A threonine on a strand of Protein Ves, from Roseobacteraceae, lies against the side chains of a bound nanobody, and the site extends from there across neighbouring strands and loops. The structures and outcomes that follow are model-based predictions, and none has been tested by experiment.

Target: MPTPWKNGGGLTREIASHSNIDDIHWRLSIADVDRDGPFSCFPGLSRILTVIEGNGMTLHTDDATLSAQPHQPLAFAGDLPVTGRLIDGPVRNFNLIFDPQHVRPSVRLHQGPQTLNLAPADHAVHCLNGTVDLNGTTLNPGDTALITSGDIYMPDKTEIICVTL

Starting nanobody: QVQLVESGGGSVQPGESLRLSCQASGRVSDLLSVAWYRQAPGKQRELVARILSDGGLIYGDSAWGRFTISRDNTRNTVYLQMTSLNVEDTAVYYCNGEPRPNRYGIRPPDYWGRGTQVTVSS

Modelled complex:
């Protein structure tokens, strides 16, 4: 179920996570954000946030303003107190929250037409636009694959976000 | 020929959990993938989750964070663990098996179970 934010400004759905009993290693989520407001803090963790729908947002801290432009991953510390301000309407954000002592992830967006060959590693592949073929099976918009290797055939007008953990 | 038999459906209240089972007549490890689909009244059949022969997982848009697919080769069974169920999860759930291509590279039609009803109501 989607999880409403405490301030009522968004909804978050977890896609996948990995942790041991006492420690989160990483968590992937999608958040729908429809108004300005503070972000949750995650002490000891790092974040990579990507605006996948909408016109972007700015993240305001005591010292600086960070720009989360559409389709451009933005990394920042999880304990950084941040207030988000929407740019011209609501956004949908793809979030990776992780412990940098356990993982050194990458987040990359890919557009078709192309074929991607994923070397052995833990990958999360989320389909943003169009339909792609992953290891001989279909991945449609909104689907998320958790795989260790494979080939992704991406036709024209397709887009995915690939997390390597 | 592979036959797929679903079980574990039933009526539950919102917020409860169910585990669906798909038992195969042949070895499930010999399939390219096994998946759960669902079809609510008046809706098209949609992917819930798929497990690939190499262990890769695909989750459909409706299943994130609530549903987990797994395979037990010793019991020749694929499971769908559903948690935090709501009324919108009411549907017939179907097990799907994707066969390997034959020796000429032609893939036979998928195997489908008869389905198991899941009803979520207060």
């Amino acid at each position: 179920m989607p999880t409403p934010w405490k301030n009522g400004g968004g909804l978050t759905r977890e896609i996948a996570s990995h942790s041991n009993i006492d420690d989160i290693h990483w968590r992937l989520s999608i958040a729908d954000v429809d108004r300005d407001g503070p972000f949750s803090c995650f002490p000891g963790l790092s974040r990579i946030l990507t605006v996948i729908e909408g016109n972007g947002m700015t993240l305001h801290t005591d010292d600086a303003t960070l720009s989360a432009q559409p389709h451009q991953p933005l990394a920042f510390a999880g304990d950084l107190p941040v207030t988000g301000r929407l740019i011209d309407g609501p956004v949908r954000n793809f979030n990776l929250i992780f412990d940098p002592q356990h993982v050194r992830p990458s987040v990359r967006l890919h557009q078709g037409p192309q074929t991607l060959n994923l070397a052995p590693a833990d990958h999360a592949v989320h389909c943003l636009n169009g339909t792609v073929d992953l290891n001989g099976t279909t991945l449609n918009p909104g689907d998320t694959a958790l795989i260790t290797s494979g080939d992704i055939y991406m036709p024209d007008k397709t887009e995915i976000i690939c997390v390597t953990l | 020929q592979v036959q797929l038999v679903e079980s574990g459906g039933g009526s539950v209240q919102p917020g409860e959990s169910l585990r669906l089972s798909c038992q195969a007549s042949g070895r499930v490890s010999d399939l390219l993938s096994v998946a759960w689909y669902r079809q609510a009244p008046g809706k098209q059949r949609e992917l819930v989750a798929r497990i690939l022969s190499d262990g890769g997982l695909i989750y459909g848009d409706s299943a994130w964070g609530r549903f987990t697919i797994s395979r037990d080769n010793t019991r020749n069974t694929v499971y769908l663990q559903m948690t935090s169920l709501n009324v919108e999860d009411t549907a017939v759930y179907y097990c799907n098996g994707e066969p390997r291509p034959n020796r000429y590279g032609i893939r036979p039609p998928d195997y489908w179970g008869r389905g198991t009803q899941v009803t979520v109501s207060s």

Residues are numbered sequentially along each chain, not by an antibody scheme, and all substitutions are in the nanobody. Its second binding loop, CDR2, rests Arg50 and Leu52 on that threonine, target Thr137. Binder Leu57 and Tyr59 form main-chain hydrogen bonds with target Leu146 and Thr144, while Ile58 between them contacts target Leu139, Asp143 and Ala145. Framework Trp64 covers a patch including target Arg13, Ile15 and Ile30. This design is the current lead.

In this model, D54Q+G56R+Y59L appears to leave the nanobody much worse at binding. In CDR2, Asp54 only grazes target Asn135, and Gly56 brushes Leu146 and Ile147. The variant has no reliable docked position, so its contacts are unknown. Arginine may need room that glycine does not, but the aromatic ring at 59 is also gone.

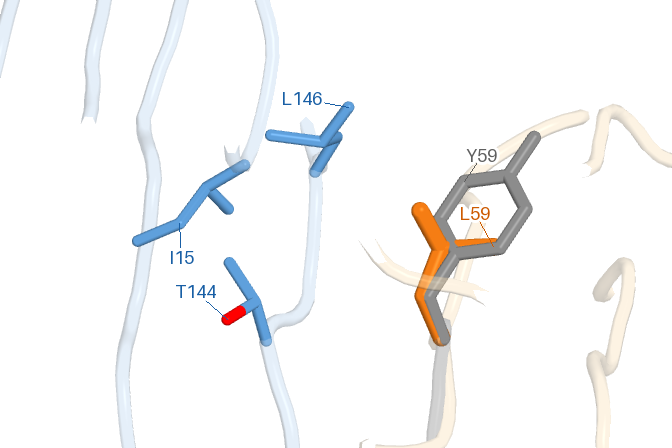
Y59L near target Ile15, Thr144 and Leu146, overlaid on the lead's pose, with the old side chain gray, the new one orange and target residues blue. Only one of the repeated predictions is pictured each time, with dashes for its possible hydrogen bonds; some don't hold up in repeat predictions, and the text doesn't count them.

Applied to the current lead, D30S+L52K is predicted to be highly detrimental to binding. Asp30 in CDR1 has no lasting target contact, whereas Leu52 lies against target Thr137. The variant cannot be placed with confidence; one plausible cause is the cost of bringing a charge into a nonpolar contact.

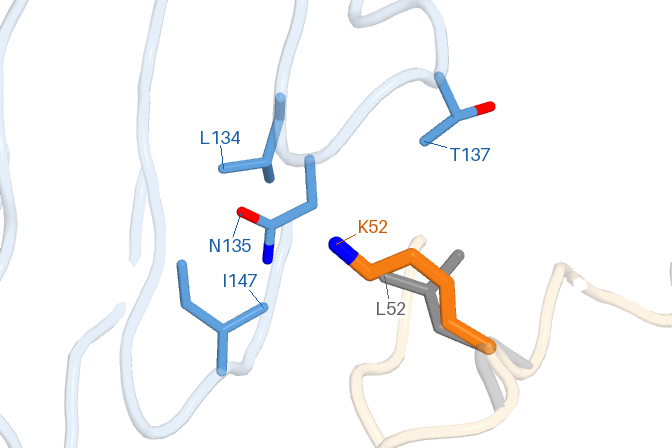
L52K near target Asn135, Thr137 and Ile147, overlaid on the lead's pose.

With G56L+L57V+E98T, predicted binding suffers badly. Leu57 both hydrogen-bonds to and leans on target Leu146, while Glu98 in CDR3 just reaches Gly136 and Thr137. No dependable arrangement emerges. Valine could make the same main-chain bond, but new bulk at 56 may disturb the strand pairing.

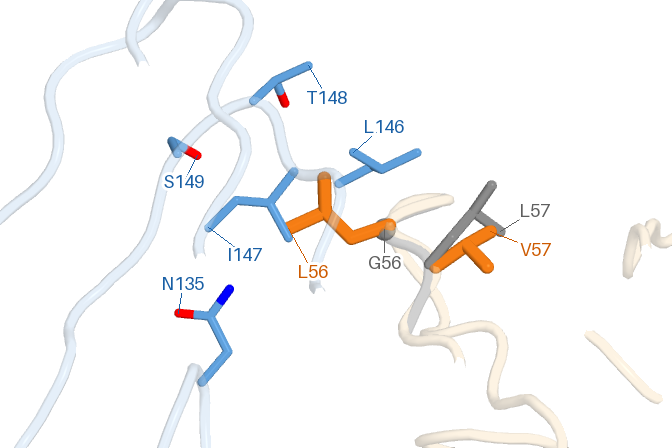
G56L+L57V near target Asn135, Leu146 and Ile147, overlaid on the lead's pose.

The variant D54E+I58F+Y59L seems, by computation, to hurt binding. Its placement is uncertain. A rigid phenylalanine ring may fit poorly where Ile58 meets target Leu139 and Ala145, although the accompanying substitutions could equally be responsible.

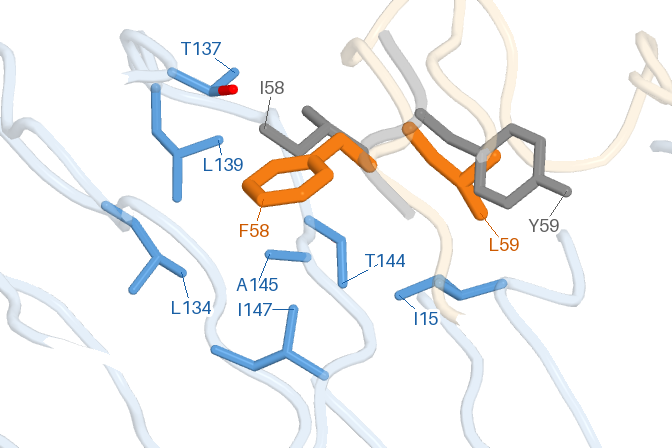
I58F+Y59L near target Leu139, Thr144 and Ala145.

In the model, E98Q+P108G makes the nanobody a much better binder. Where Glu98 scarcely reaches the target, Gln98 hydrogen-bonds to Thr137 and the main chain of Gly136. An amide can donate a hydrogen bond to a carbonyl oxygen, as a charged carboxylate cannot, which may explain the gain. Binder Leu32 in CDR1 also settles against Gly136. Position 108 makes no persistent contact before or after, though glycine could help by loosening CDR3. This variant becomes the current lead.

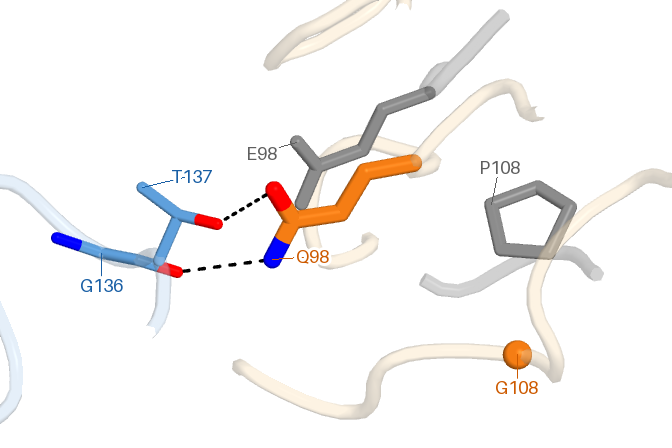
E98Q+P108G with target Gly136 and Thr137.

The combination R50K+L52V+Y59I is expected to be strongly detrimental to binding. Lys50 preserves the hydrogen bond and packing that Arg50 now makes with target Thr137, and Ile59 preserves the main-chain bond to Thr144. The shorter Val52, however, almost loses touch with Thr137. That small change in contacts does not readily explain so large a decline.

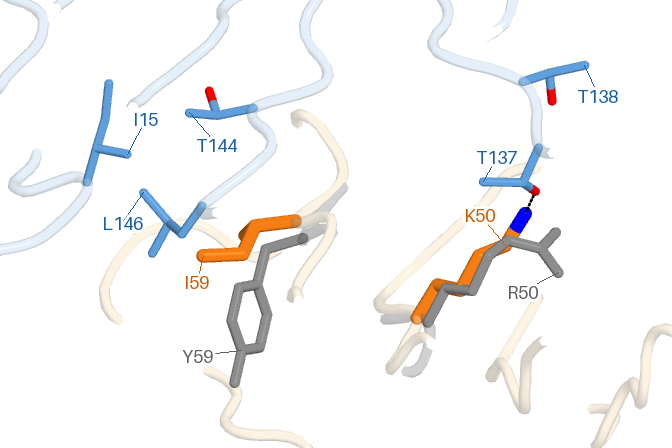
R50K+Y59I near target Ile15, Thr137 and Thr144.

For R50L+I58N+Y59I, computed binding falls sharply, and no credible complex results. Leucine cannot supply the side-chain hydrogen bond from Arg50 to target Thr137, and asparagine offers a polar amide to the nonpolar Leu139 and Ala145. Both mismatches could contribute.

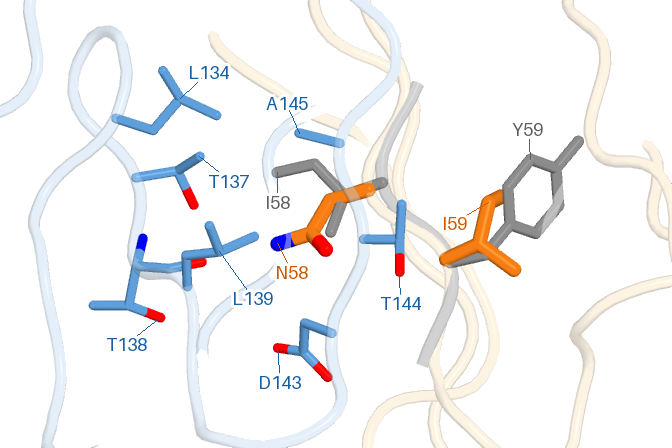
I58N+Y59I near target Leu139, Thr144 and Ala145, overlaid on the lead's pose.

The pair L32T+I58Y looks very harmful to predicted binding. The model finds no convincing placement. Threonine shortens the side chain that rests on target Gly136, while tyrosine may be too large for the space beside Leu139 and Ala145.

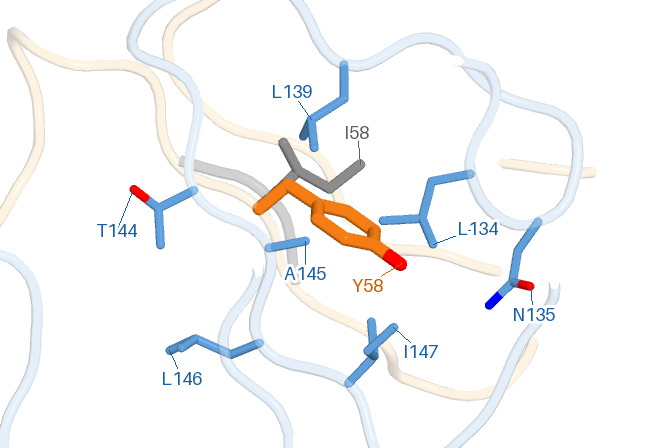
I58Y near target Leu139, Ala145 and Ile147, overlaid on the lead's pose.

As modelled, Y59F+I106T+P109D leaves the nanobody better at binding. Phe59 retains the ring and the main-chain bond to target Thr144, shedding only a hydroxyl. CDR3 positions 106 and 109 have no sustained target contact in either form, and a salt bridge between framework Asp61 and target Arg13 disappears. The contacts therefore do not account for the improvement. All three substitutions pass into the current lead.

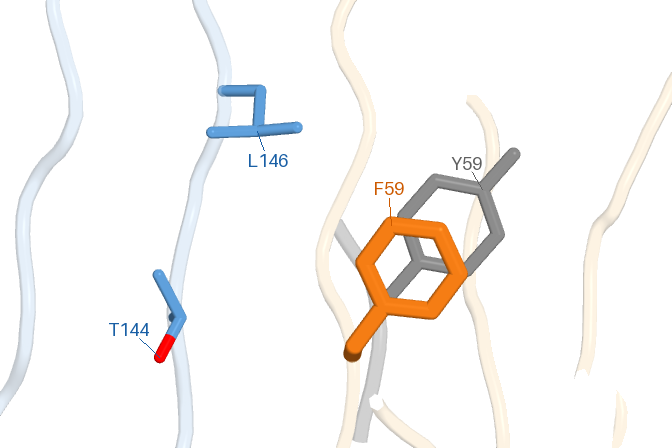
Y59F beside target Thr144 and Leu146.

Introducing L32R+I58V+Q98K is predicted to be detrimental to binding. Arg32 still touches target Gly136 and adds a main-chain contact by hydrogen-bonding to Asn135, and Val58 still meets Leu139 and Ala145. Binder Asp61 switches its salt bridge from target Arg92 to Arg13. Lys98 merely rests on Thr137, giving up the hydrogen bonds of Gln98, a loss that may outweigh the new contacts.

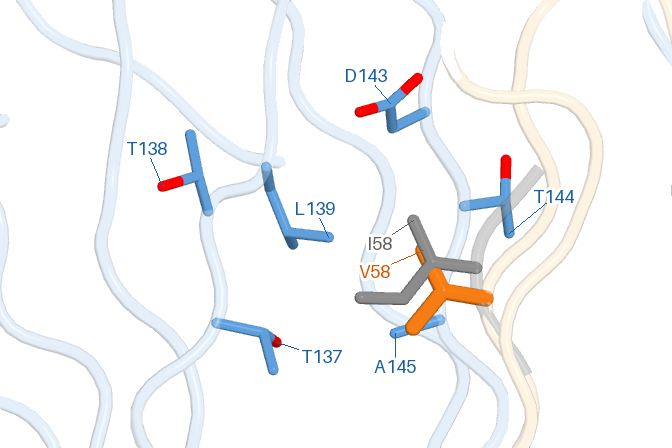
I58V near target Leu139, Asp143 and Ala145.

With R50S+L57F+R107T, modelled binding suffers greatly, and the variant has no well-defined position. In the current lead, Arg50 hydrogen-bonds to target Thr137 and CDR3 Arg107 to the main chain of Gly136. Serine and threonine are polar but probably too short to substitute. The effect of a ring at 57, opposite target Leu146, cannot be separated out.

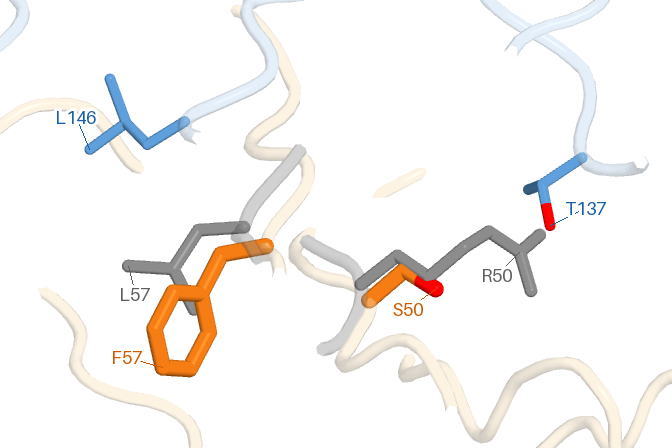
R50S+L57F near target Thr137 and Leu146.

The set R50D+F59L+R107Y seems to hurt predicted binding severely. Its docking is unresolved. Both arginines that bond to the target's Gly136–Thr137 segment are replaced, one by a short side chain of opposite charge, and position 59 loses its ring.

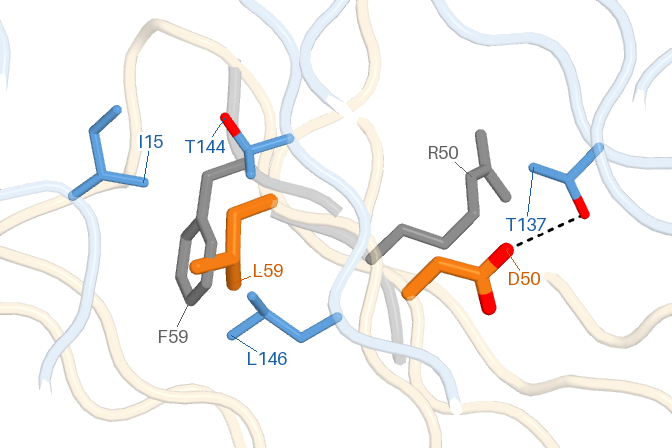
R50D+F59L near target Thr137, Thr144 and Leu146.

In this model, I58S+R107Q appears to make the nanobody a far poorer binder. No trustworthy complex is found. Serine would leave target Leu139 and Ala145 with little to pack against, and glutamine, though a hydrogen-bond donor, may not reach Gly136 from position 107.

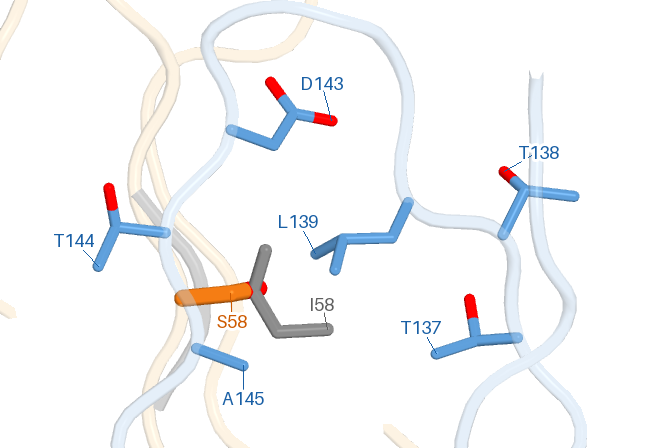
I58S near target Leu139, Asp143 and Ala145, overlaid on the lead's pose.

Applied together, L52M+I58T+Q98G are predicted to be very unfavorable for binding, and the variant's position is uncertain. Leu52 now only skims target Asn135, Thr137 and Ile147, so the other substitutions look the likelier causes. Threonine brings a hydroxyl to the nonpolar contact at 58, and glycine removes the amide that bonds to Gly136 and Thr137.

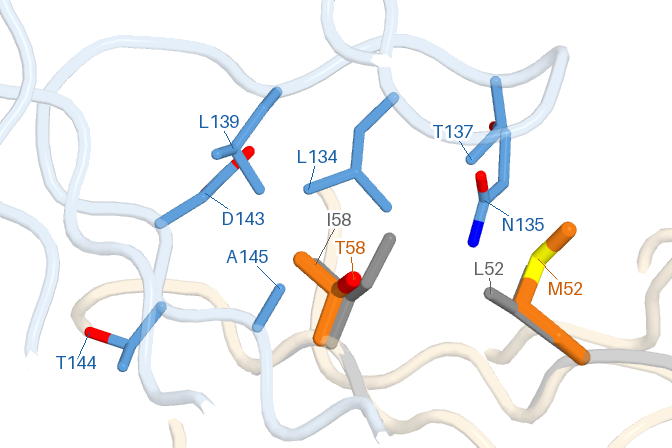
L52M+I58T near target Thr137, Leu139 and Ala145, overlaid on the lead's pose.

For R50K+G56R, expected binding drops steeply, with no secure placement. Lys50 maintains the contacts with target Thr137 in an earlier variant, which points toward crowding by Arg56 near Leu146 and Ile147. That earlier variant also fares badly, however, so lysine is not cleared.

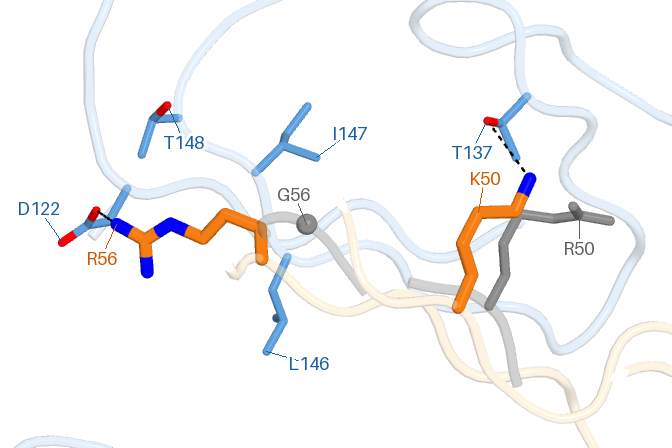
R50K+G56R near target Thr137, Leu146 and Ile147, overlaid on the lead's pose.

The combination L52Y+G56P+F59L seems, in the prediction, to damage binding heavily. Tyr52 gains a hydrogen bond to target Thr137, Pro56 presses against Ile147, and Leu59 keeps the bond to Thr144. Elsewhere, despite some new contacts, binder Leu32 leaves target Gly136, Asp61 loses its salt bridge to Arg92, and Gly65 loses its main-chain bond to Glu14. The local gains apparently come with a shift of the whole nanobody.

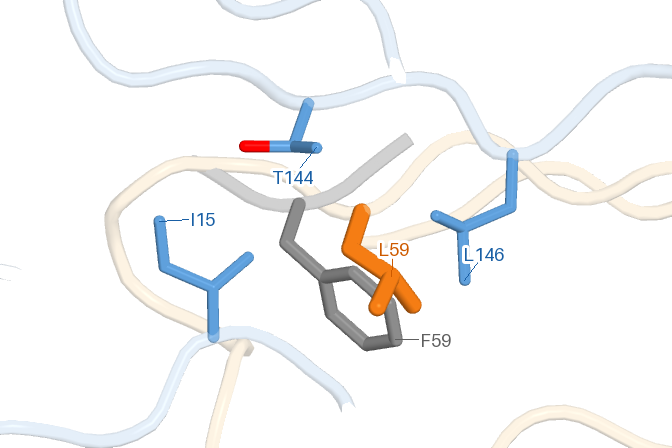
F59L near target Ile15, Thr144 and Leu146.

The best design overall carries Y59F+E98Q+I106T+P108G+P109D. It is predicted to bind far better than the starting nanobody, and its modelled interface is confident.

Final nanobody: QVQLVESGGGSVQPGESLRLSCQASGRVSDLLSVAWYRQAPGKQRELVARILSDGGLIFGDSAWGRFTISRDNTRNTVYLQMTSLNVEDTAVYYCNGQPRPNRYGTRGDDYWGRGTQVTVSS

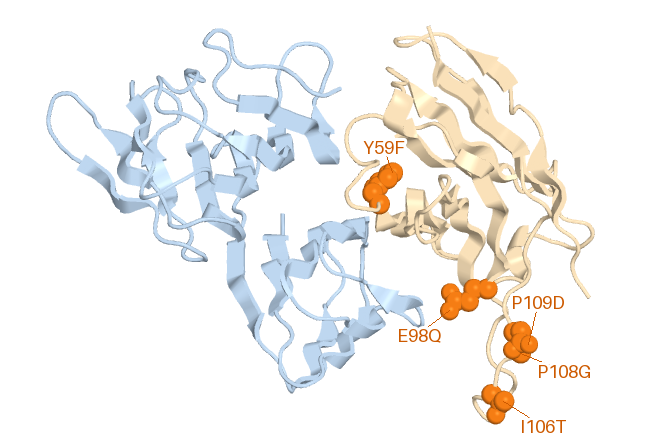
The whole final complex, with the target pale blue, the nanobody pale orange and side chains that differ from the start as orange spheres.

For this target, the predictions favor hydrogen-bond donors around Gly136 and Thr137: a neutral amide at binder position 98 and long arginines at 50 and 107, with Leu32 packed alongside. They favor main-chain pairing from binder positions 57 and 59 to target Leu146 and Thr144, with an aromatic ring at 59 and a medium-sized aliphatic side chain, isoleucine, at 58 against Leu139 and Ala145. The framework completes the interface, though it is never varied: Trp64 covers target Arg13, Ile15 and Ile30, Asp61 pairs with Arg92, and Gly65 bonds to Met1 and Glu14.

The changes to avoid appear to be replacing Gly56, Leu52 or either arginine, putting a polar or aromatic side chain at 58, and putting an aliphatic one at 59. Because every variant combines substitutions, these preferences are inferred from recurring patterns and are not established for any single position.